# Mutations in a minibinder against a bacterial SH3 domain-containing protein

Target, from a bacterial SH3 domain-containing protein: MESKEMTATRKESVIGLVSNCANLRVRKEPDDKAEVLGTIPVDTEVMIEEDEPSSEFYKVFTASGLEGFCMKQFITV

Starting minibinder, 79 residues: SPARDSAIVAEAIRSTMRFIRAVHRGELGASSGDVEAVIRDAERVLRETPGASAKLRSELQVLLRWLRELLALVRRREQ

Predicted structure:
């Protein structure tokens, strides 16, 4: 039927760094009012697990096992 | 080949991430020996993939540091 024009984009795993803030909130959902699960200081390495182009949030994972959503503006890739 | 090497490293990154995450979540009981084996496998991947992109190789090296932190944690729990 209708051909799928959208190319499946395979995102390589990437390391980002917390930037432009002293501490970055890690949230349960990609929403700036969602429950804060923890905070991570500037220059913390995160692995970016999800990068939805239309979202203002990355889904991230840290060395200590904290995972959640962080605003893209505070992560340098 | 560079493309093949990069694909191998990318897969190692994904599997290593899944492992670290599963251990932290308590979904996988891992001994220190299990973590050591994952470290050895990641080190081998780096040795065998000289053509992989520098970015991907650097990311796997970050995960090696994360694995060593995990190893220390698991060893303390085994005490």
């Amino acid at each position: 039927m209708e051909s799928k024009e959208m190319t499946a984009t395979r995102k390589e795993s990437v390391i980002g760094l917390v930037s432009n803030c002293a501490n970055l909130r890690v949230r349960k959902e990609p929403d700036d009012k969602a429950e804060v699960l923890g905070t991570i200081p500037v220059d913390t390495e995160v692995m970016i697990e999800e990068d939805e182009p239309s979202s203002e949030f990355y889904k991230v994972f840290t060395a200590s096992g904290l995972e959640g959503f962080c605003m893209k503006q505070f992560i340098t890739v | 080949s560079p493309a093949r090497d990069s694909a191998i490293v990318a897969e190692a990154i994904r599997s290593t991430m899944r492992f670290i995450r599963a251990v932290h979540r308590g979904e996988l009981g891992a001994s220190s020996g299990d973590v050591e084996a994952v470290i050895r496998d990641a080190e081998r991947v780096l040795r065998e993939t000289p053509g992989a992109s520098a970015k991907l190789r650097s990311e796997l090296q970050v995960l090696l540091r994360w694995l060593r932190e995990l190893l220390a944690l698991v060893r303390r729990r085994e005490q």

The site lay mostly on the target's strands, where hydrophobic Ile15, Met47 and Phe61 sat among acidic Glu45, Glu49 and Glu67, beside a loop carrying Ala63 and Ser64. The binder approached with helices 1 and 3. All structures and outcomes here were computed, not measured. Each step modified the current lead, the best design up to that point.

## 1. Glu59→Asp

Binder Glu59, in helix 3, rested against target Ile15. Shortening it to Asp was predicted to make a far looser binder than the starting design. No reliable binding pose emerged, so lost reach toward Ile15 is only a tentative explanation.

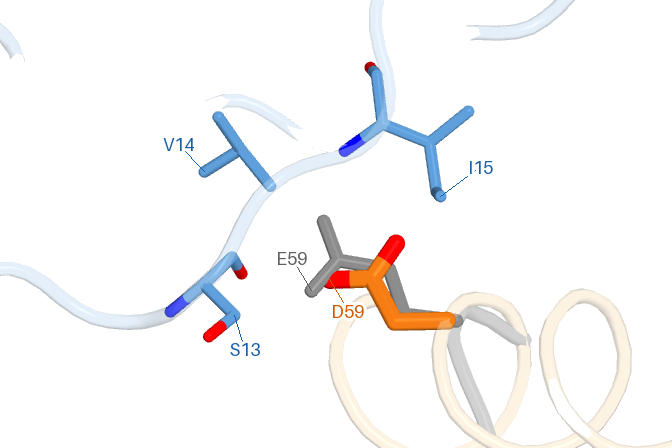
Glu59→Asp overlaid on the earlier pose near target Ser13, Val14 and Ile15, with the old side chain gray, the new orange and target residues blue. The close-ups each come from a single predicted structure, whose polar contacts are dashed; the text counts only contacts that most of the models share.

## 2. Leu63→Glu

Binder Leu63, in helix 3, contacted target Met47. With Glu there, predicted engagement was comparable to the current lead, which stayed unchanged. Glu63 still met Met47, suggesting that its methylene groups could stand in for leucine.

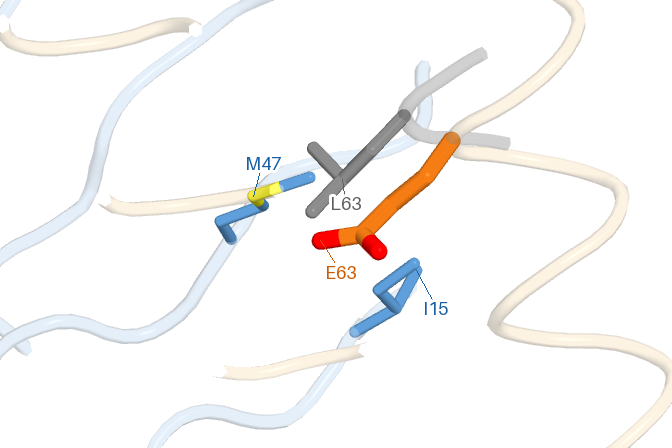
Leu63→Glu with target Ile15 and Met47.

## 3. Val62→His

Binder Val62, in helix 3, lay against target Glu45. The mutation was flagged for a predicted affinity loss and dropped. His62 touched target Ile15 and Glu45, and both it and binder Trp66 gained hydrogen bonds to Glu45. These added contacts did not explain the decline.

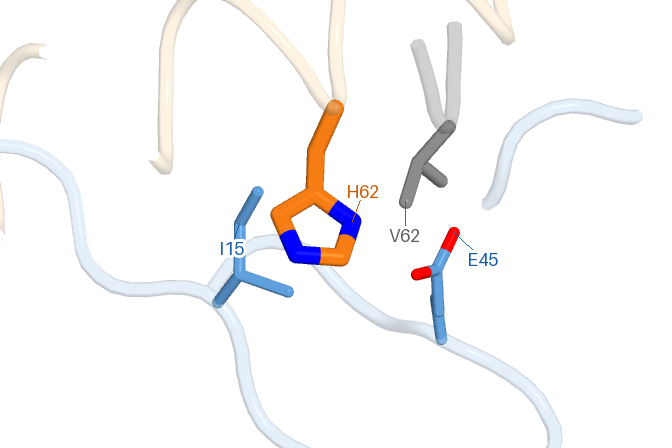
Val62→His with target Ile15 and Glu45.

## 4. Met17→Gln

Binder Met17, in helix 1, packed against target Met47 and Phe61. Incorporating Gln was predicted to reduce affinity sharply. The variant could not be placed confidently on the target; a polar amide probably suited this hydrophobic patch poorly.

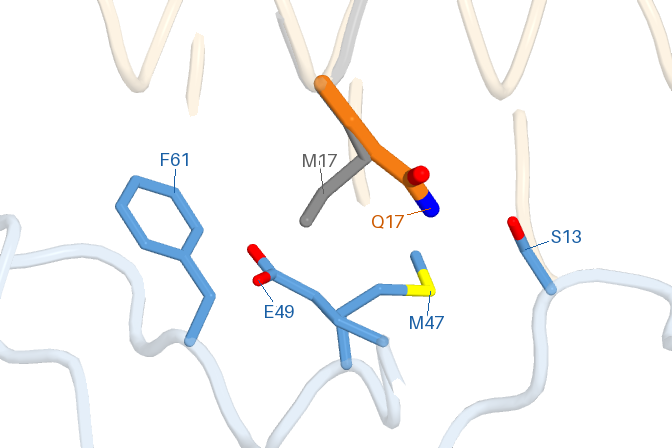
Met17→Gln overlaid on the earlier pose near target Met47, Glu49 and Phe61.

## 5. Glu11→Arg

Binder Glu11, in helix 1, had no persistent target contact. Introduced into the current lead, Arg produced a predicted gain in binding and was carried forward. Arg11 also lacked a stable partner, so contacts offered no explanation, although the charge reversal may have complemented the acidic target from a distance.

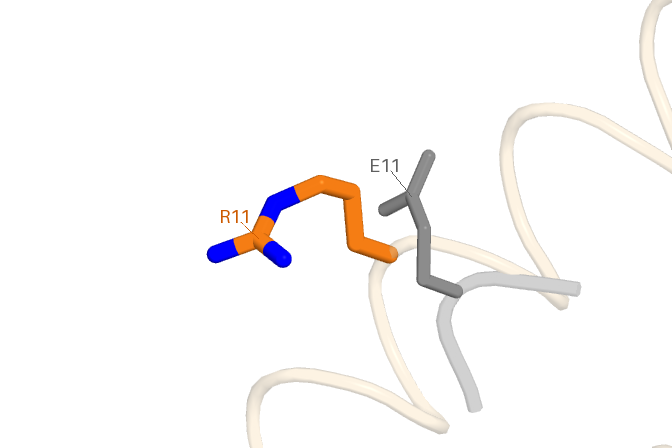
Glu11→Arg, with no target residue near enough to draw.

## 6. Ala10→Lys + Met17→Phe

In helix 1 of the current lead, Ala10 grazed target Glu12, while Met17 touched target Val14 and Met47. The pair was predicted to make a far tighter binder, and both mutations were kept.

Lys10 formed a salt bridge with Glu12, and Phe17 covered target Met47, Glu49 and Phe61. Binder His24 gained a hydrogen bond to the target's Ser64 backbone, while binder Arg21 lost its packing against Glu49. Charge pairing and aromatic packing were both plausible contributors, but their shares could not be separated.

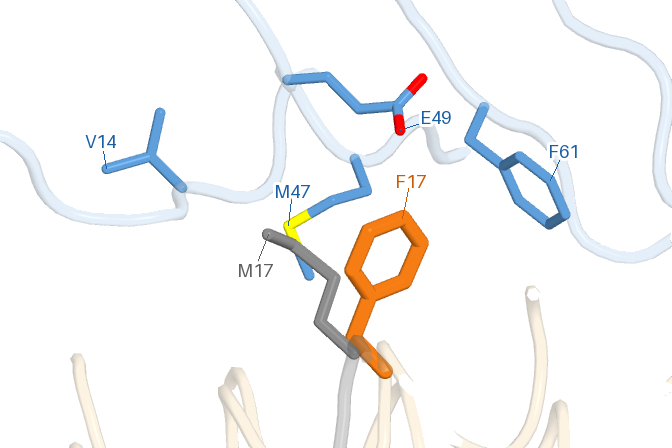
Met17→Phe with target Val14, Met47, Glu49 and Phe61.

## 7. Phe17→Ile

Binder Phe17 spanned target Met47, Glu49 and Phe61. With Ile, predicted engagement fell far below that of the current lead. Ile17 reached only Met47, and binder His24 lost Phe61, although binder Ile20 picked it up. Hydrophobicity alone seemed insufficient when the side chain was short and branched.

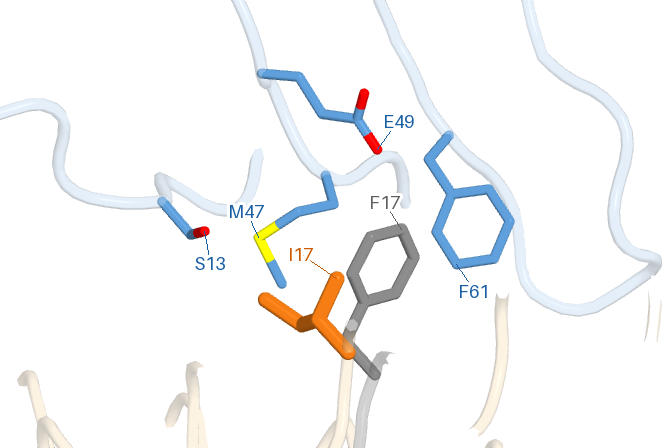
Phe17→Ile with target Met47, Glu49 and Phe61.

## 8. Lys10→Arg + Phe17→Arg

Binder Lys10 paired with target Glu12, and Phe17 lay over target Met47, Glu49 and Phe61. The double mutation was flagged for a large predicted affinity loss. Arg10 kept the Glu12 salt bridge, and Arg17 formed one with Glu49 but left Met47 and Phe61. Ion pairs apparently could not replace hydrophobic packing, though neither mutation was tested alone.

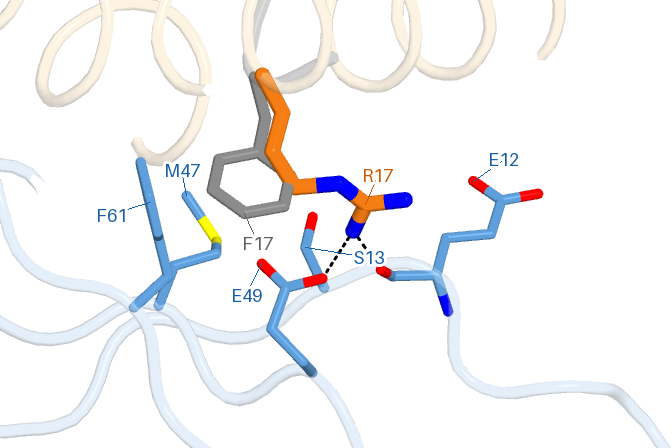
Phe17→Arg with target Glu12, Met47, Glu49 and Phe61.

## 9. Trp66→Val

Binder Trp66, in helix 3, stretched across target Glu45, Val46, Met47, Phe61, Thr62 and Ala63. Incorporating Val greatly reduced predicted affinity. Val66 retained only Ala63, and binder His24 and Glu59 lost hydrogen bonds to the target backbone at Ser64 and Ile15, respectively. Valine was probably too small to cover the surface beneath the indole.

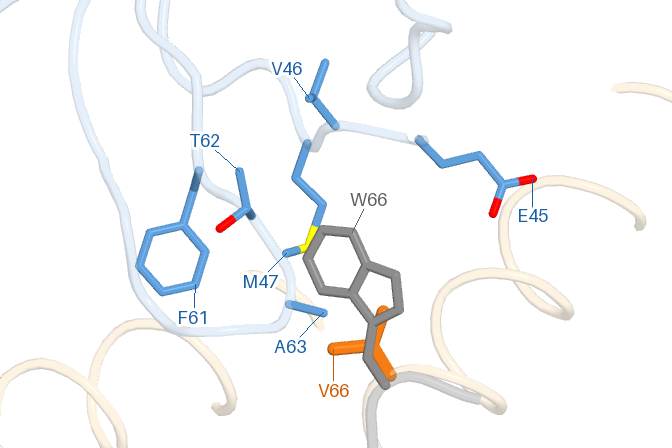
Trp66→Val with target Glu45, Met47, Phe61 and Ala63.

## 10. Arg21→His

Binder Arg21, in helix 1, formed a salt bridge with target Glu49 and leaned on target Phe61. Introduced into the current lead, His produced no net change in predicted binding and was not adopted. His21 kept the Phe61 contact and hydrogen-bonded to target Glu49 and Glu67, perhaps offsetting the lost ion pair.

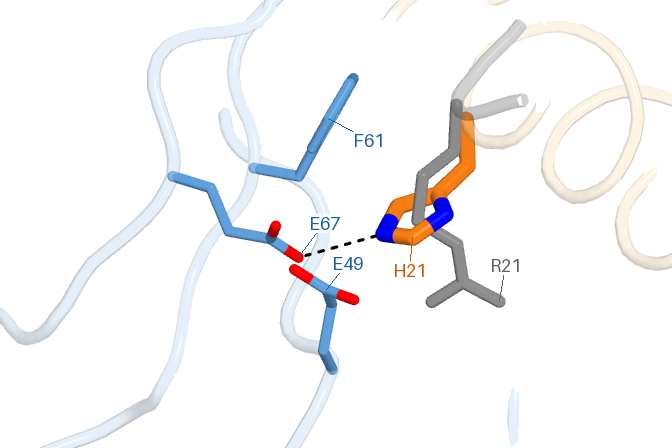
Arg21→His with target Glu49, Phe61 and Glu67.

## 11. Leu63→Val

Binder Leu63 sat against target Met47. Val was predicted to make a much looser binder. It only brushed target Ile15 and Met47. Since Glu had been tolerated in the starting design, reach seemed to matter more here than hydrophobicity.

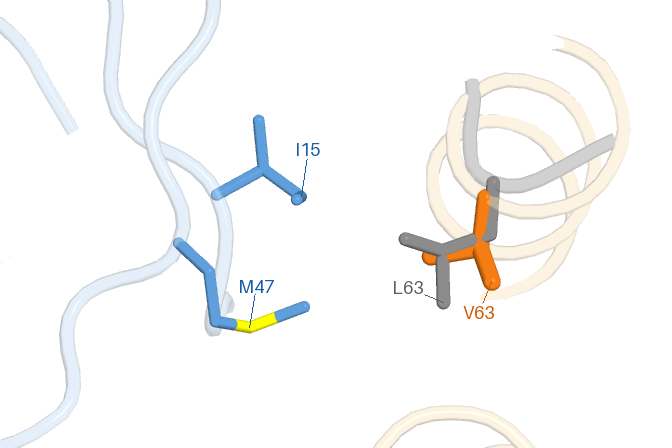
Leu63→Val with target Ile15 and Met47.

## 12. Val62→Ile

Binder Val62 now contacted target Ile15 and Glu45. Predicted engagement with Ile was comparable to the current lead, so Val stayed. Ile62 had the same partners, and its extra carbon apparently added little.

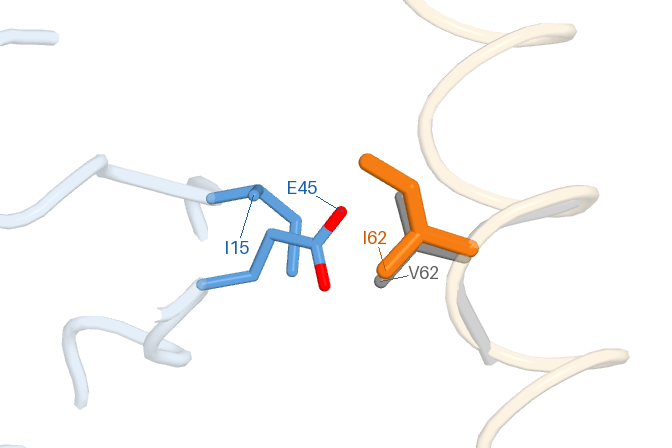
Val62→Ile with target Ile15 and Glu45.

## 13. Arg21→Asp + Glu59→Tyr

Binder Arg21 engaged target Glu49 and Phe61, while Glu59 touched target Ile15 and hydrogen-bonded to its backbone. The pair was flagged for a large predicted affinity loss. No dependable pose was obtained. Asp21 may have been repelled by Glu49, but this step alone could not assign the loss to either mutation.

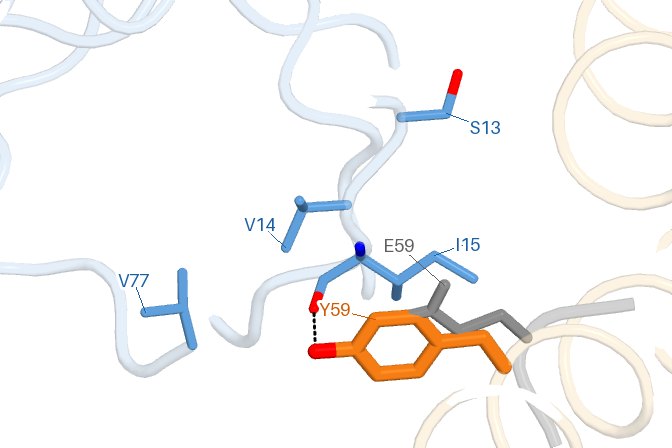
Glu59→Tyr with target Ser13, Val14, Ile15 and Val77.

## 14. Trp66→Tyr

Binder Trp66 covered target Glu45 to Met47 and Phe61 to Ala63. Incorporating Tyr was predicted to cut affinity steeply. Tyr66 hydrogen-bonded to the Glu45 backbone and kept target Met47, Thr62 and Ala63, but lost Val46 and Phe61. A single aromatic ring seemed unable to match the breadth of the indole.

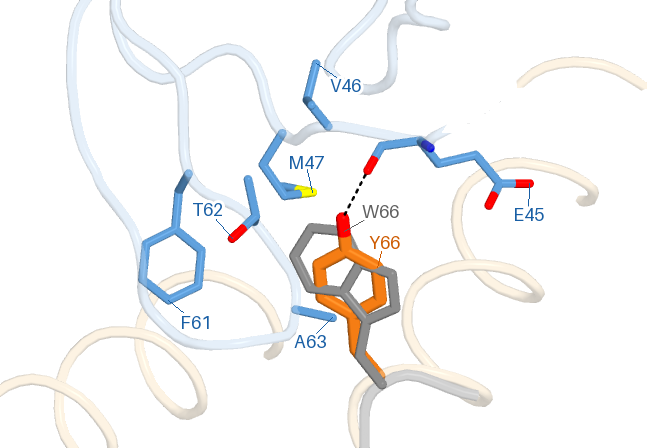
Trp66→Tyr with target Glu45, Val46, Met47, Phe61, Thr62 and Ala63.

## 15. Val62→Leu + Trp66→Leu

Binder Val62 met target Ile15 and Glu45, and Trp66 covered the patch around target Met47 and Phe61. Introduced into the current lead, the two leucines produced a large loss in predicted binding. Leu62 merely skimmed Ile15 and Glu45, Leu66 scarcely reached target Ala63, and binder Leu63 lost Met47. The result fitted the other Trp66 replacements, but the role of Leu62 remained unresolved.

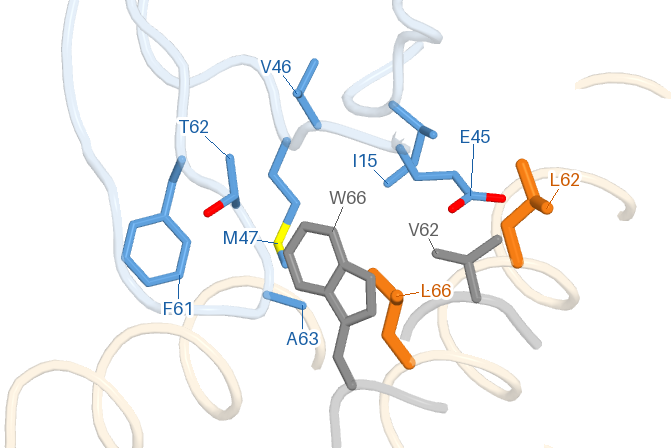
Val62→Leu + Trp66→Leu with target Ile15, Glu45, Met47, Phe61 and Ala63.

## 16. His24→Glu

Binder His24, in helix 1, nestled against target Phe61, Ser64 and Gly65 and hydrogen-bonded to the backbone of Ala63 and Ser64. Glu was predicted to make a far looser binder. Only the Phe61 contact survived, possibly because a carboxylate cannot donate hydrogen bonds to the loop as an imidazole can.

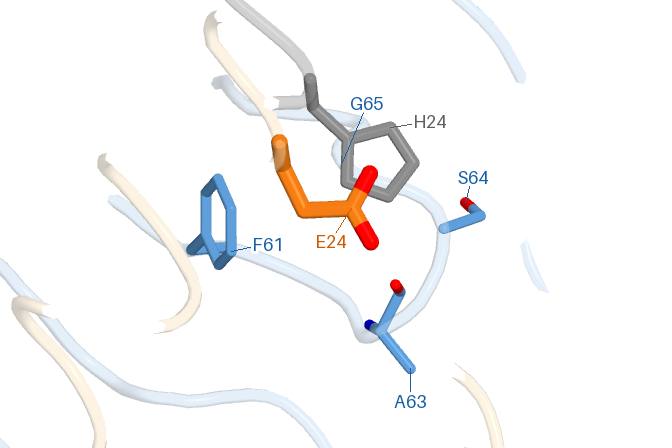
His24→Glu with target Phe61, Ala63, Ser64 and Gly65.

## 17. Glu59→Tyr

Binder Glu59 rested on target Ile15 and hydrogen-bonded to its backbone. With Tyr alone, predicted engagement improved, and the variant became the current lead. Tyr59 gave up the hydrogen bond but lay along target Ser13, Val14 and Ile15, and this wider packing probably accounted for the gain. By comparison, the loss in step 13 pointed to binder Asp21.

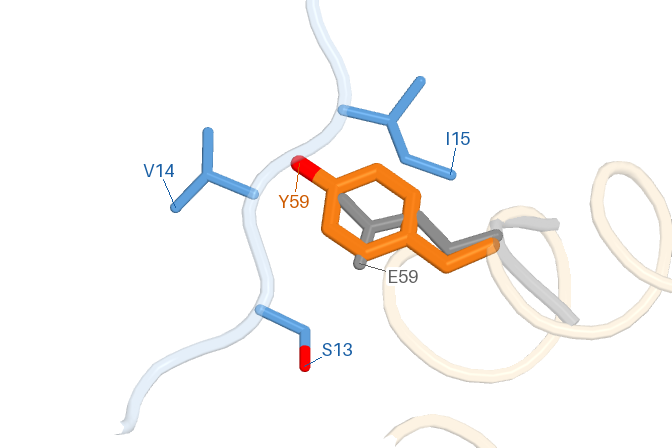
Glu59→Tyr with target Ser13, Val14 and Ile15.

## 18. Val62→Ile

With Tyr59 in place, binder Val62 still touched target Ile15 and Glu45. Ile was flagged as roughly neutral for predicted affinity and was not kept. Its partners were unchanged. Binder Lys10 gained packing against target Glu12, and Tyr59 a hydrogen bond to the Ile15 backbone, without evident benefit.

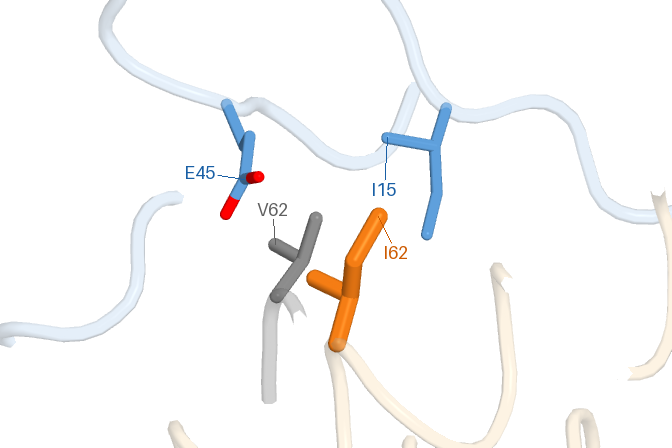
Val62→Ile with target Ile15 and Glu45.

## The final design and what the predictions favor

The best design carried Ala10→Lys + Glu11→Arg + Met17→Phe + Glu59→Tyr. It was predicted to bind far better than the start, with a confidently modelled interface.

Final sequence: SPARDSAIVKRAIRSTFRFIRAVHRGELGASSGDVEAVIRDAERVLRETPGASAKLRSYLQVLLRWLRELLALVRRREQ

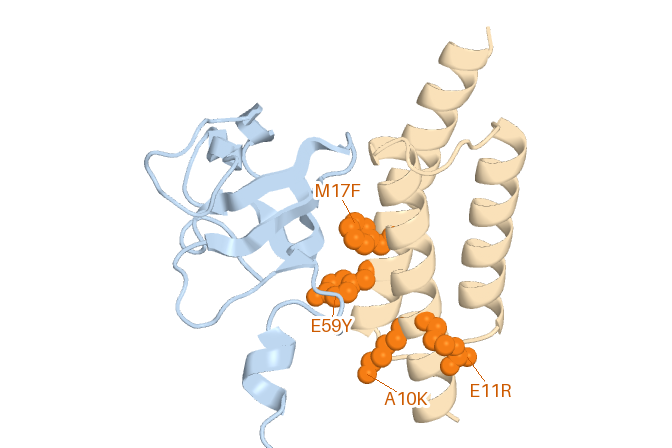
The final complex, with the target pale blue, the binder pale orange and side chains that differ from the start shown as orange spheres.

The predictions favored covering target Met47 and Phe61 with broad aromatic side chains from both helices: Trp at binder position 66 and Phe at 17. Around this core they favored His24 for hydrogen bonds to the target's Ala63–Ser64 loop, Tyr59 along target Ser13 to Ile15, and enough length at position 63 to reach Met47. Binder position 62 accepted Val or Ile, and position 21 accepted Arg or His.

Positive charge appeared to suit the acidic surroundings. Binder Arg21, Arg25 and Arg65 paired with target Glu49, Glu67 and Glu45, respectively, and Arg11 helped without a lasting contact; the separate value of Lys10 was unknown. The predictions argued against shortening binder positions 59, 63 or 66, placing polar or short branched residues at 17, and introducing His at 62, Glu at 24 or, probably, Asp at 21.